# Side-chain swaps in a nanobody against a DUF1871 family protein

Our target is a bacterial DUF1871 family protein: MHDRRTHAKRITDEIRQVLIEQWDPIGVMDDPEWPRDEYDSYIGELYRYLARGESAEFIARHLCHLEESMMGLGRLPESVRLPVARALKAIDVSPRE

Our starting nanobody, numbered sequentially along the chain, is: EVQLVESGGGLVKPGGSLRLSCAASGFTFSKAAMAWFRQAPGKEREFVSAIRIGGRIDYVDSVKGRFTISRDNAKNSLYLQMNSLRAEDTAVYYCAAVIRKPGTREEESYWGQGTLVTVSS

Predicted starting complex, target first:
Amino acid sequence: MHDRRTHAKRITDEIRQVLIEQWDPIGVMDDPEWPRDEYDSYIGELYRYLARGESAEFIARHLCHLEESMMGLGRLPESVRLPVARALKAIDVSPRE
Amino acid sequence: EVQLVESGGGLVKPGGSLRLSCAASGFTFSKAAMAWFRQAPGKEREFVSAIRIGGRIDYVDSVKGRFTISRDNAKNSLYLQMNSLRAEDTAVYYCAAVIRKPGTREEESYWGQGTLVTVSS
């Protein structure tokens, strides 16, 4: 039980760091006073997608959809966000049980 | 009132260059993410390039190496330098801004009226 909670927390923290450091589509995280939980509402879905083994392409499309909804500018090509999706896919989310 | 006014479009031969400008007013320019989109006749509007508040830049693959986005926060202006222009770059080019609503975590987007770029022999 404790190891499972620690494992989930680590994965959550790693997802948050990718969203802040690599995604951050508006660039608000360059302000050090901005709350670090800005993108936390997206972590749960991303965690589930990573746990299901969704492809980098699927994750990139999801990120582009989130940006379209957030910013209202229209959809970026998923290729623009593939690097972020690959960084997310590099997170070890599988406990192999 | 937020205003975005594009300029610099025109007719140019393939291989030529143009520099688009977008003059912004009515908001704190340095706190906005800025972008260029374009729309060719009969096609959906498509992403060209964006420059974020912190200066990080994205391009669509088809313009990498030919187009350069930049901003001058002191002049409240966004630019797009377009080199090695091709017929498929013919479109109306739109300036866009994404601004965080004061006192919220919500964003609003604003668009200019567009400037026409025609690349033709």
């Amino acid at each position: 039980m404790h190891d499972r909670r620690t494992h989930a927390k680590r994965i959550t923290d790693e997802i948050r760091q990718v969203l802040i450091e690599q995604w951050d589509p508006i660039g608000v995280m360059d302000d050090p006073e901005w709350p670090r939980d800005e993108y936390d509402s997206y972590i749960g879905e991303l965690y589930r997608y990573l746990a299901r083994g969704e492809s980098a392409e699927f994750i990139a499309r999801h990120l582009c959809h989130l940006e379209e909804s957030m910013m209202g500018l229209g959809r970026l090509p998923e290729s623009v966000r593939l690097p972020v999706a690959r960084a997310l896919k590099a997170i070890d989310v599988s406990p192999r049980e | 009132e937020v205003q975005l006014v594009e300029s610099g479009g025109g007719l140019v031969k393939p291989g030529g260059s143009l520099r688009l400008s977008c003059a912004a007013s009515g908001f704190t320019f340095s706190k906005a993410a800025m972008a260029w989109f374009r729309q060719a006749p009969g096609k959906e509007r498509e992403f060209v390039s964006a420059i974020r508040i912190g200066g990080r830049i994205d391009y669509v693959d088809s313009v990498k190496g030919r187009f350069t986005i930049s901003r001058d926060n002191a002049k409240n202006s966004l630019y797009l330098q377009m080199n090695s222009l091709r017929a498929e770059d013919t479109a109306v080019y739109y300036c866009a801004a994404v601004i965080r609503k004061p006192g919220t975590r919500e964003e609003e987007s604003y668009w200019g009226q567009g400037t026409l770029v025609t690349v033709s022999s």

Every structure and binding outcome here is a computer prediction, and none has been measured.

## Step 1: S109L

We begin in the nanobody's CDR3 with S109L, and the variant ranks far lower than the start. Serine sits against the target's L73, whereas with leucine the model cannot place the nanobody reliably. Pairing two leucines sounds attractive, but there may be room here only for a small side chain. The start remains our baseline, the best design so far.

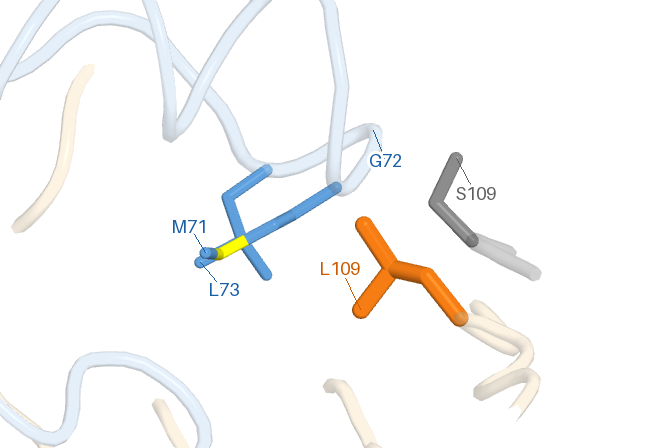
S109L beside target M71, G72 and L73, with the old side chain in gray, the new one in orange and target residues in blue. Only one of the repeated predictions is pictured each time, with dashes for its possible hydrogen bonds; a bond that most other predictions lack is treated as absent in the text.

## Step 2: I53F

Now take I53F, in CDR2. This is a much poorer predicted binder. The baseline's I53 makes a backbone-to-backbone hydrogen bond with target I26 and rests against I26 and G27. Phenylalanine yields no trustworthy complex, perhaps because its ring keeps the two backbones apart.

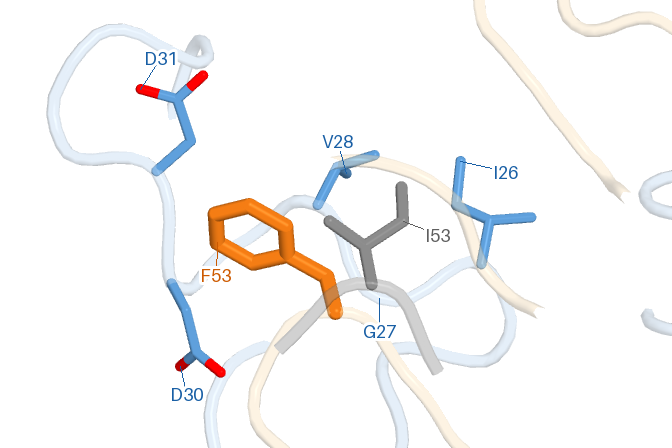
I53F with target I26, G27, V28, D30 and D31.

## Step 3: S109Q

Back in CDR3, S109Q makes the nanobody far less likely to bind, by the model. Where serine touches target L73, glutamine leaves us no dependable structure to inspect. A greasy replacement and a polar one have now fared alike, which suggests that size is the trouble.

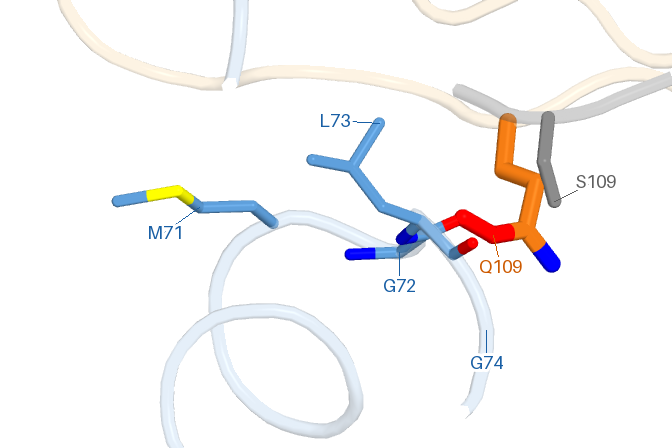
S109Q next to target residues M71 through G74.

## Step 4: R100Q

With R100Q, also in CDR3, the design ranks higher. Arginine leans on target W34 and forms a salt bridge with E38, while glutamine keeps only the W34 contact. The nanobody's I53 also stops packing against target I26. Those losses don't explain the gain, though they suggest this salt bridge is dispensable. We carry R100Q forward.

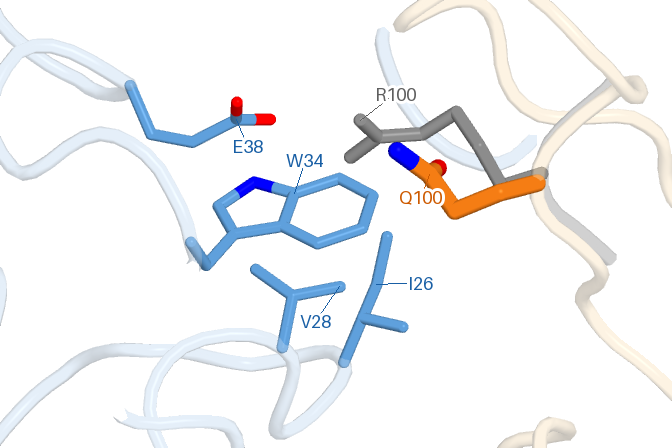
R100Q among target I26, V28, W34 and E38.

## Step 5: I53L and S109Q

Here I53L in CDR2 comes together with S109Q in CDR3, and the modelled interaction gets much weaker. In the baseline, I53 bonds to the backbone of target I26, while S109 bonds to the backbone of target M71 and touches L73. The variant has no reliable placement. S109Q has already done that alone, so we cannot judge the leucine.

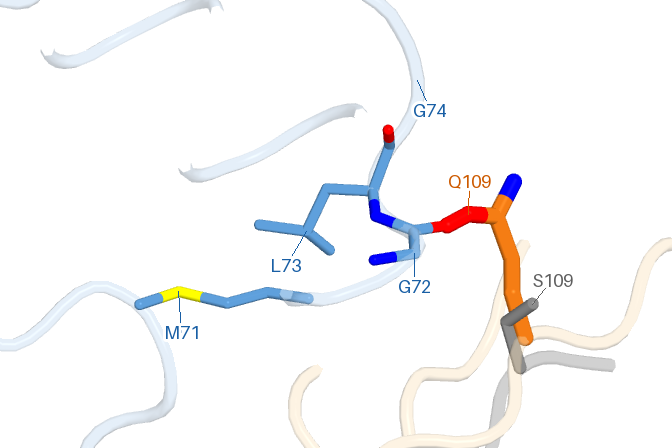
The S109Q swap, with target M71, G72, L73 and G74.

## Step 6: Q100W

Next is Q100W in CDR3, which underperforms badly in silico. Glutamine touches only W34 on the target, and tryptophan reaches I26 and V28 as well. Meanwhile, the nanobody's I53 loses target G27, and its E107 loses target I26. The big ring may be gaining its contacts by disturbing its neighbours. We keep Q100.

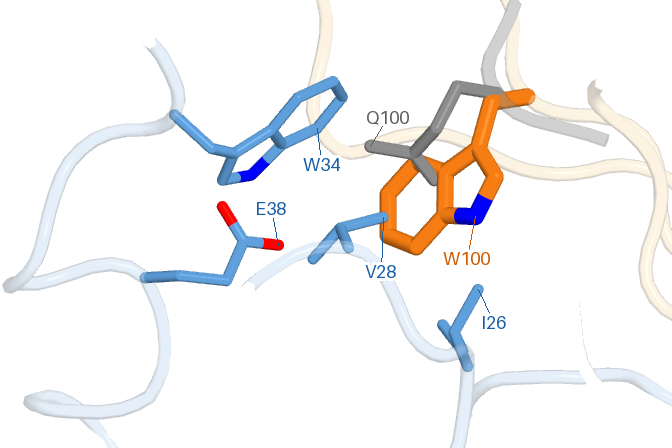
Q100W alongside target I26, V28, W34 and E38.

## Step 7: I53F and S109L

Combine I53F in CDR2 with S109L in CDR3, and the design ranks far below the baseline. The original residues hydrogen-bond to the target backbone at I26 and M71, respectively. With both enlarged, the model finds no convincing arrangement, so neither swap rescues the other.

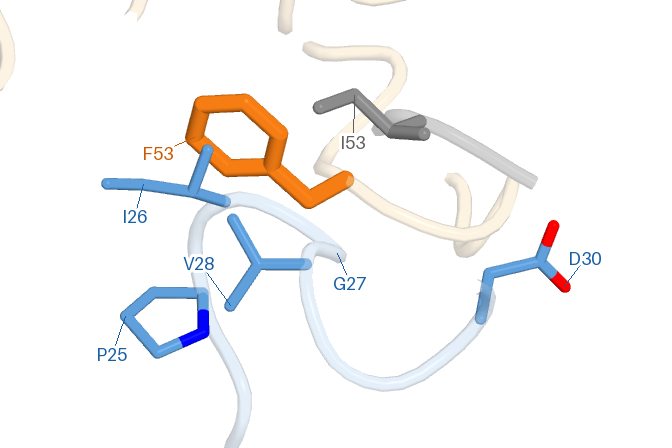
I53F, with the variant laid onto the earlier design's pose, near target P25, I26, G27, V28 and D30.

## Step 8: R105V

The CDR3 swap R105V gives a poorer predicted binder. Arginine lies against target P35 and forms salt bridges with D37 and E38, whereas valine only grazes M70. Elsewhere, nanobody A96 and P102 gain contacts, but S109 loses its bond to target M71. This acidic patch probably favors a long, positive side chain at 105, and R105 stays.

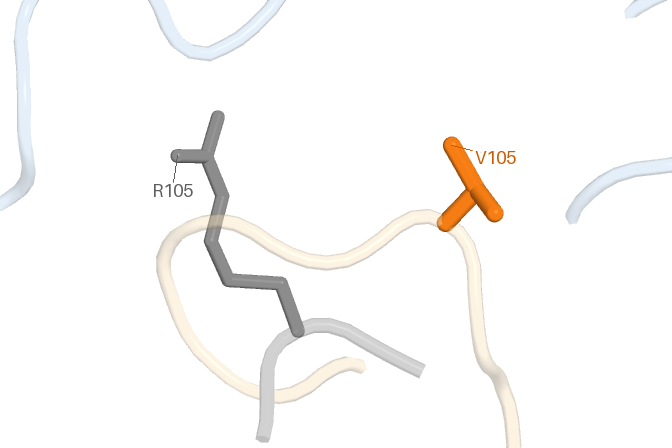
R105V, with the old binder laid onto the new pose and no target residue near enough to draw.

## Step 9: E107W

Two positions along CDR3 we have E107W, and the modelled interaction gets stronger. Glutamate touches target I26 and M70, but it holds a negative charge near the target's own E38. Tryptophan removes that charge and lies against I26, V28 and W34.

Around it, nanobody I53 regains its packing with target I26, V98 and Q100 give up contacts with target I26 and W34, and the S109 hydrogen bond moves to target G72. Less repulsion and better cover for a hydrophobic patch plausibly both help. E107W joins the baseline.

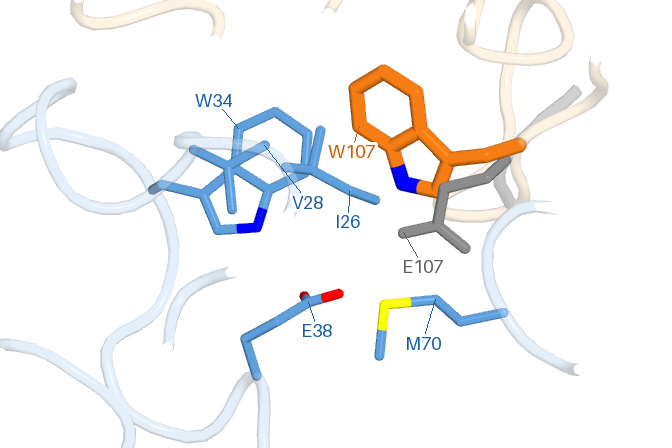
E107W facing target I26, V28, W34, E38 and M70.

## Step 10: A35T

Turning to CDR1, A35T leaves the design much less likely to bind, by the model. Alanine and threonine both merely brush target L73, so the direct contact tells us little. However, nanobody A33 loses target I26, framework F37 loses target L73, and the CDR2 hydrogen bonds rearrange. The extra bulk may shift how the whole nanobody sits, and we keep alanine.

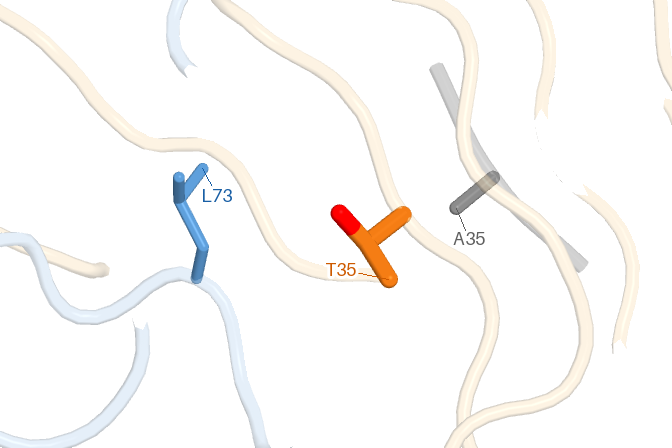
A35T near target L73.

## Step 11: D58Y and Y59D

The adjacent CDR2 swaps D58Y and Y59D together rank far lower. At 58, a salt bridge with target R81 becomes a hydrogen bond, and packing spreads from V80 to L76 and R81. At 59, a faint contact with V80 disappears. Nanobody A33, F37 and R56 also lose contacts. Giving up the charge pair may matter, but this step cannot separate the two swaps.

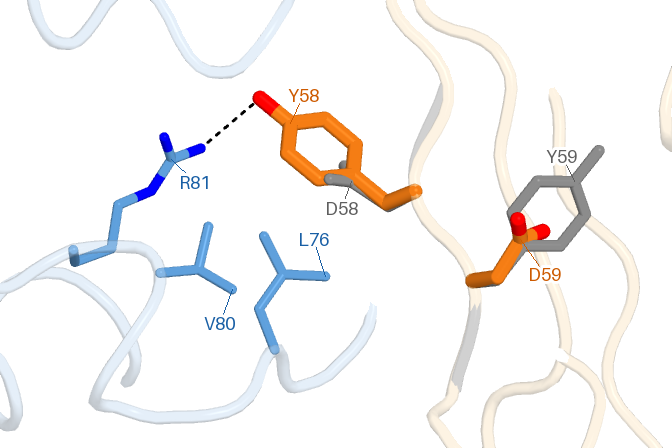
D58Y and Y59D, with the old binder laid onto the new pose, beside target L76, V80 and R81.

## Step 12: R56H and Q100F

Pairing R56H in CDR2 with Q100F in CDR3 produces a far poorer predicted binder. R56 hydrogen-bonds to the target backbone at E21 and Q22, and Q100 just skims W34. Neither replacement holds a steady contact, and nanobody R105 loses its salt bridge with target E38. Histidine may lack the reach or phenylalanine may crowd CDR3, and we can't tell which.

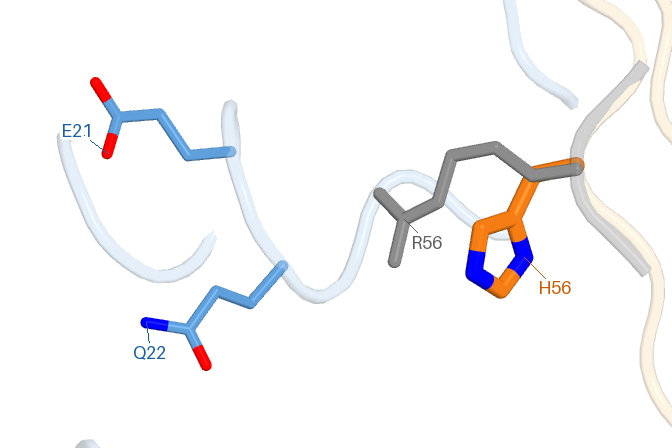
R56H with target E21 and Q22.

## Step 13: E108Y

What about E108Y, in CDR3? It underperforms the baseline by a wide margin in silico. Glutamate hardly reaches target M71, and tyrosine makes no lasting contact. The cost appears to be indirect, since nanobody A33 and I53 lose their packing with target I26, and D58 loses V80. A new salt bridge from framework E44 to target R75 does not make up the difference.

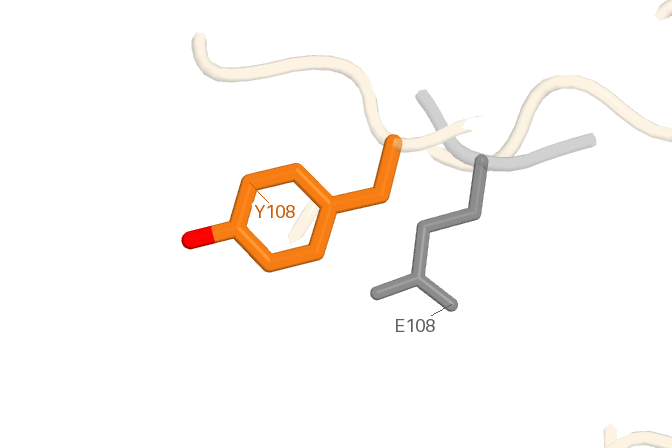
E108Y, with no target residue close enough to be shown.

## Step 14: A33Y and W107F

Now A33Y in CDR1 arrives with W107F in CDR3, and we get a better predicted binder. Alanine touches only I26 on the target, while tyrosine extends to M71 and L73. Phenylalanine keeps tryptophan's partners, I26, V28 and W34, and nanobody Q100 settles back against W34. Broader hydrophobic cover from 33 could help, as could a trimmer ring at 107, but neither is tested alone. Both enter the baseline.

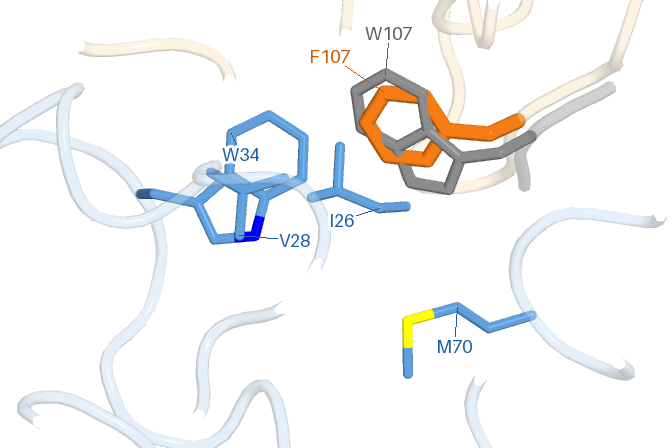
W107F among target I26, V28, W34 and M70.

## Step 15: I53V

In CDR2, I53V ranks about level with the baseline. Valine preserves both the backbone bond to target I26 and the packing against I26 and G27. Recall phenylalanine at this position: the comparison suggests that a compact, beta-branched side chain fits, and that isoleucine's extra carbon adds little. The baseline retains I53.

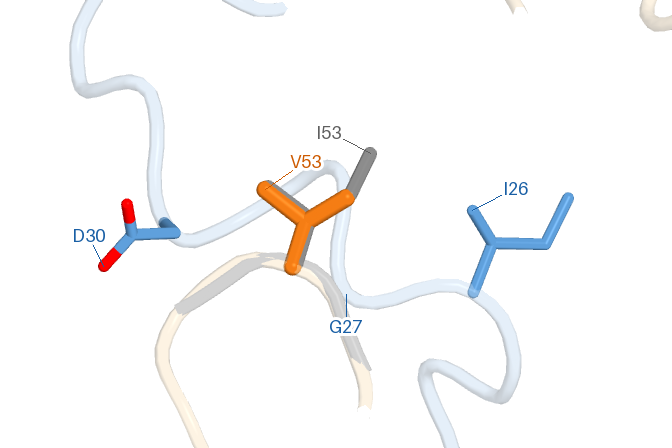
I53V beside target I26, G27 and D30.

## Step 16: G54R

Next door in CDR2, G54R makes the modelled interaction weaker. Glycine scarcely meets target D30. Arginine presses against it, yet no salt bridge appears, and the added contact doesn't explain the drop. Perhaps the loop needs glycine's backbone freedom. We stay with G54.

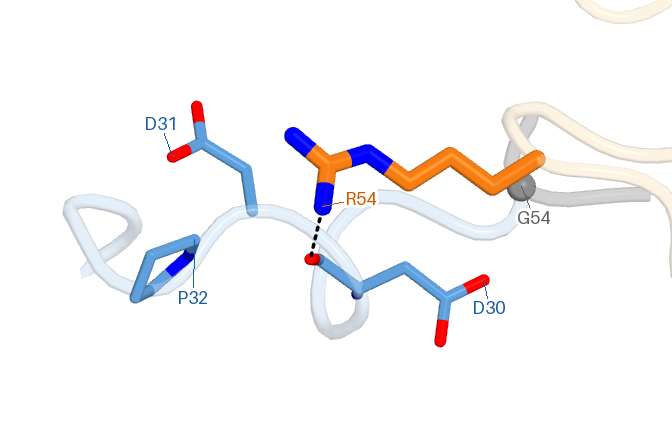
G54R near target D30, D31 and P32.

## Step 17: D58Q

With D58Q, again in CDR2, the design ranks lower. Aspartate touches target V80 and forms a salt bridge with R81, while glutamine offers only a hydrogen bond to R81. Nanobody R56 and D61 also lose hydrogen bonds, to target Q22 and S79. Both variants with a neutral residue at 58 fall behind, which points to a role for the charge. D58 stays.

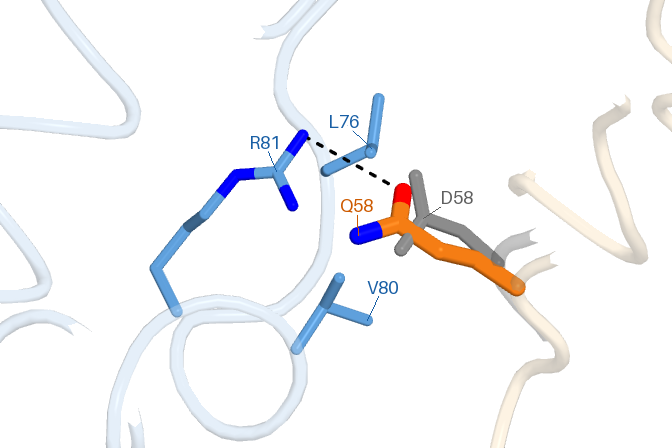
D58Q with target L76, V80 and R81.

## A33Y, R100Q and E107F together

Our best design overall is the one from step 14. It differs from the start by A33Y, R100Q and E107F, it is a far better predicted binder, and its interface is modelled with confidence.

Here is its sequence: EVQLVESGGGLVKPGGSLRLSCAASGFTFSKAYMAWFRQAPGKEREFVSAIRIGGRIDYVDSVKGRFTISRDNAKNSLYLQMNSLRAEDTAVYYCAAVIQKPGTREFESYWGQGTLVTVSS

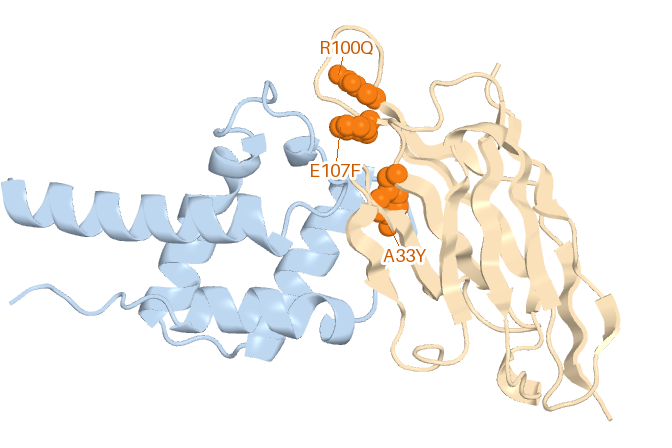
The whole final complex, with the target in pale blue, the binder in pale orange and the side chains that differ from the start as orange spheres.

So what does this target want? The predictions favor covering two hydrophobic patches. The target's I26, V28 and W34 suit an aromatic ring at nanobody position 107. Its L73 is surrounded by the nanobody's Y33, F37, A96, V98, S109 and W111, although the evidence for Y33 comes only from a paired swap.

Around those patches, the predictions favor polar anchors. Nanobody R52, I53 and R56 hydrogen-bond to the target backbone between E21 and I26. An aspartate at 58 pairs with target R81, and an arginine at 105 pairs with target E38. At 100, glutamine is preferred to arginine or tryptophan.

Finally, the predictions favor keeping several nanobody positions compact: alanine at 35, isoleucine or valine at 53, glycine at 54 and serine at 109. They argue against adding bulk there, putting tyrosine at 108, leaving a negative charge at 107, or removing the charges at 58 and 105.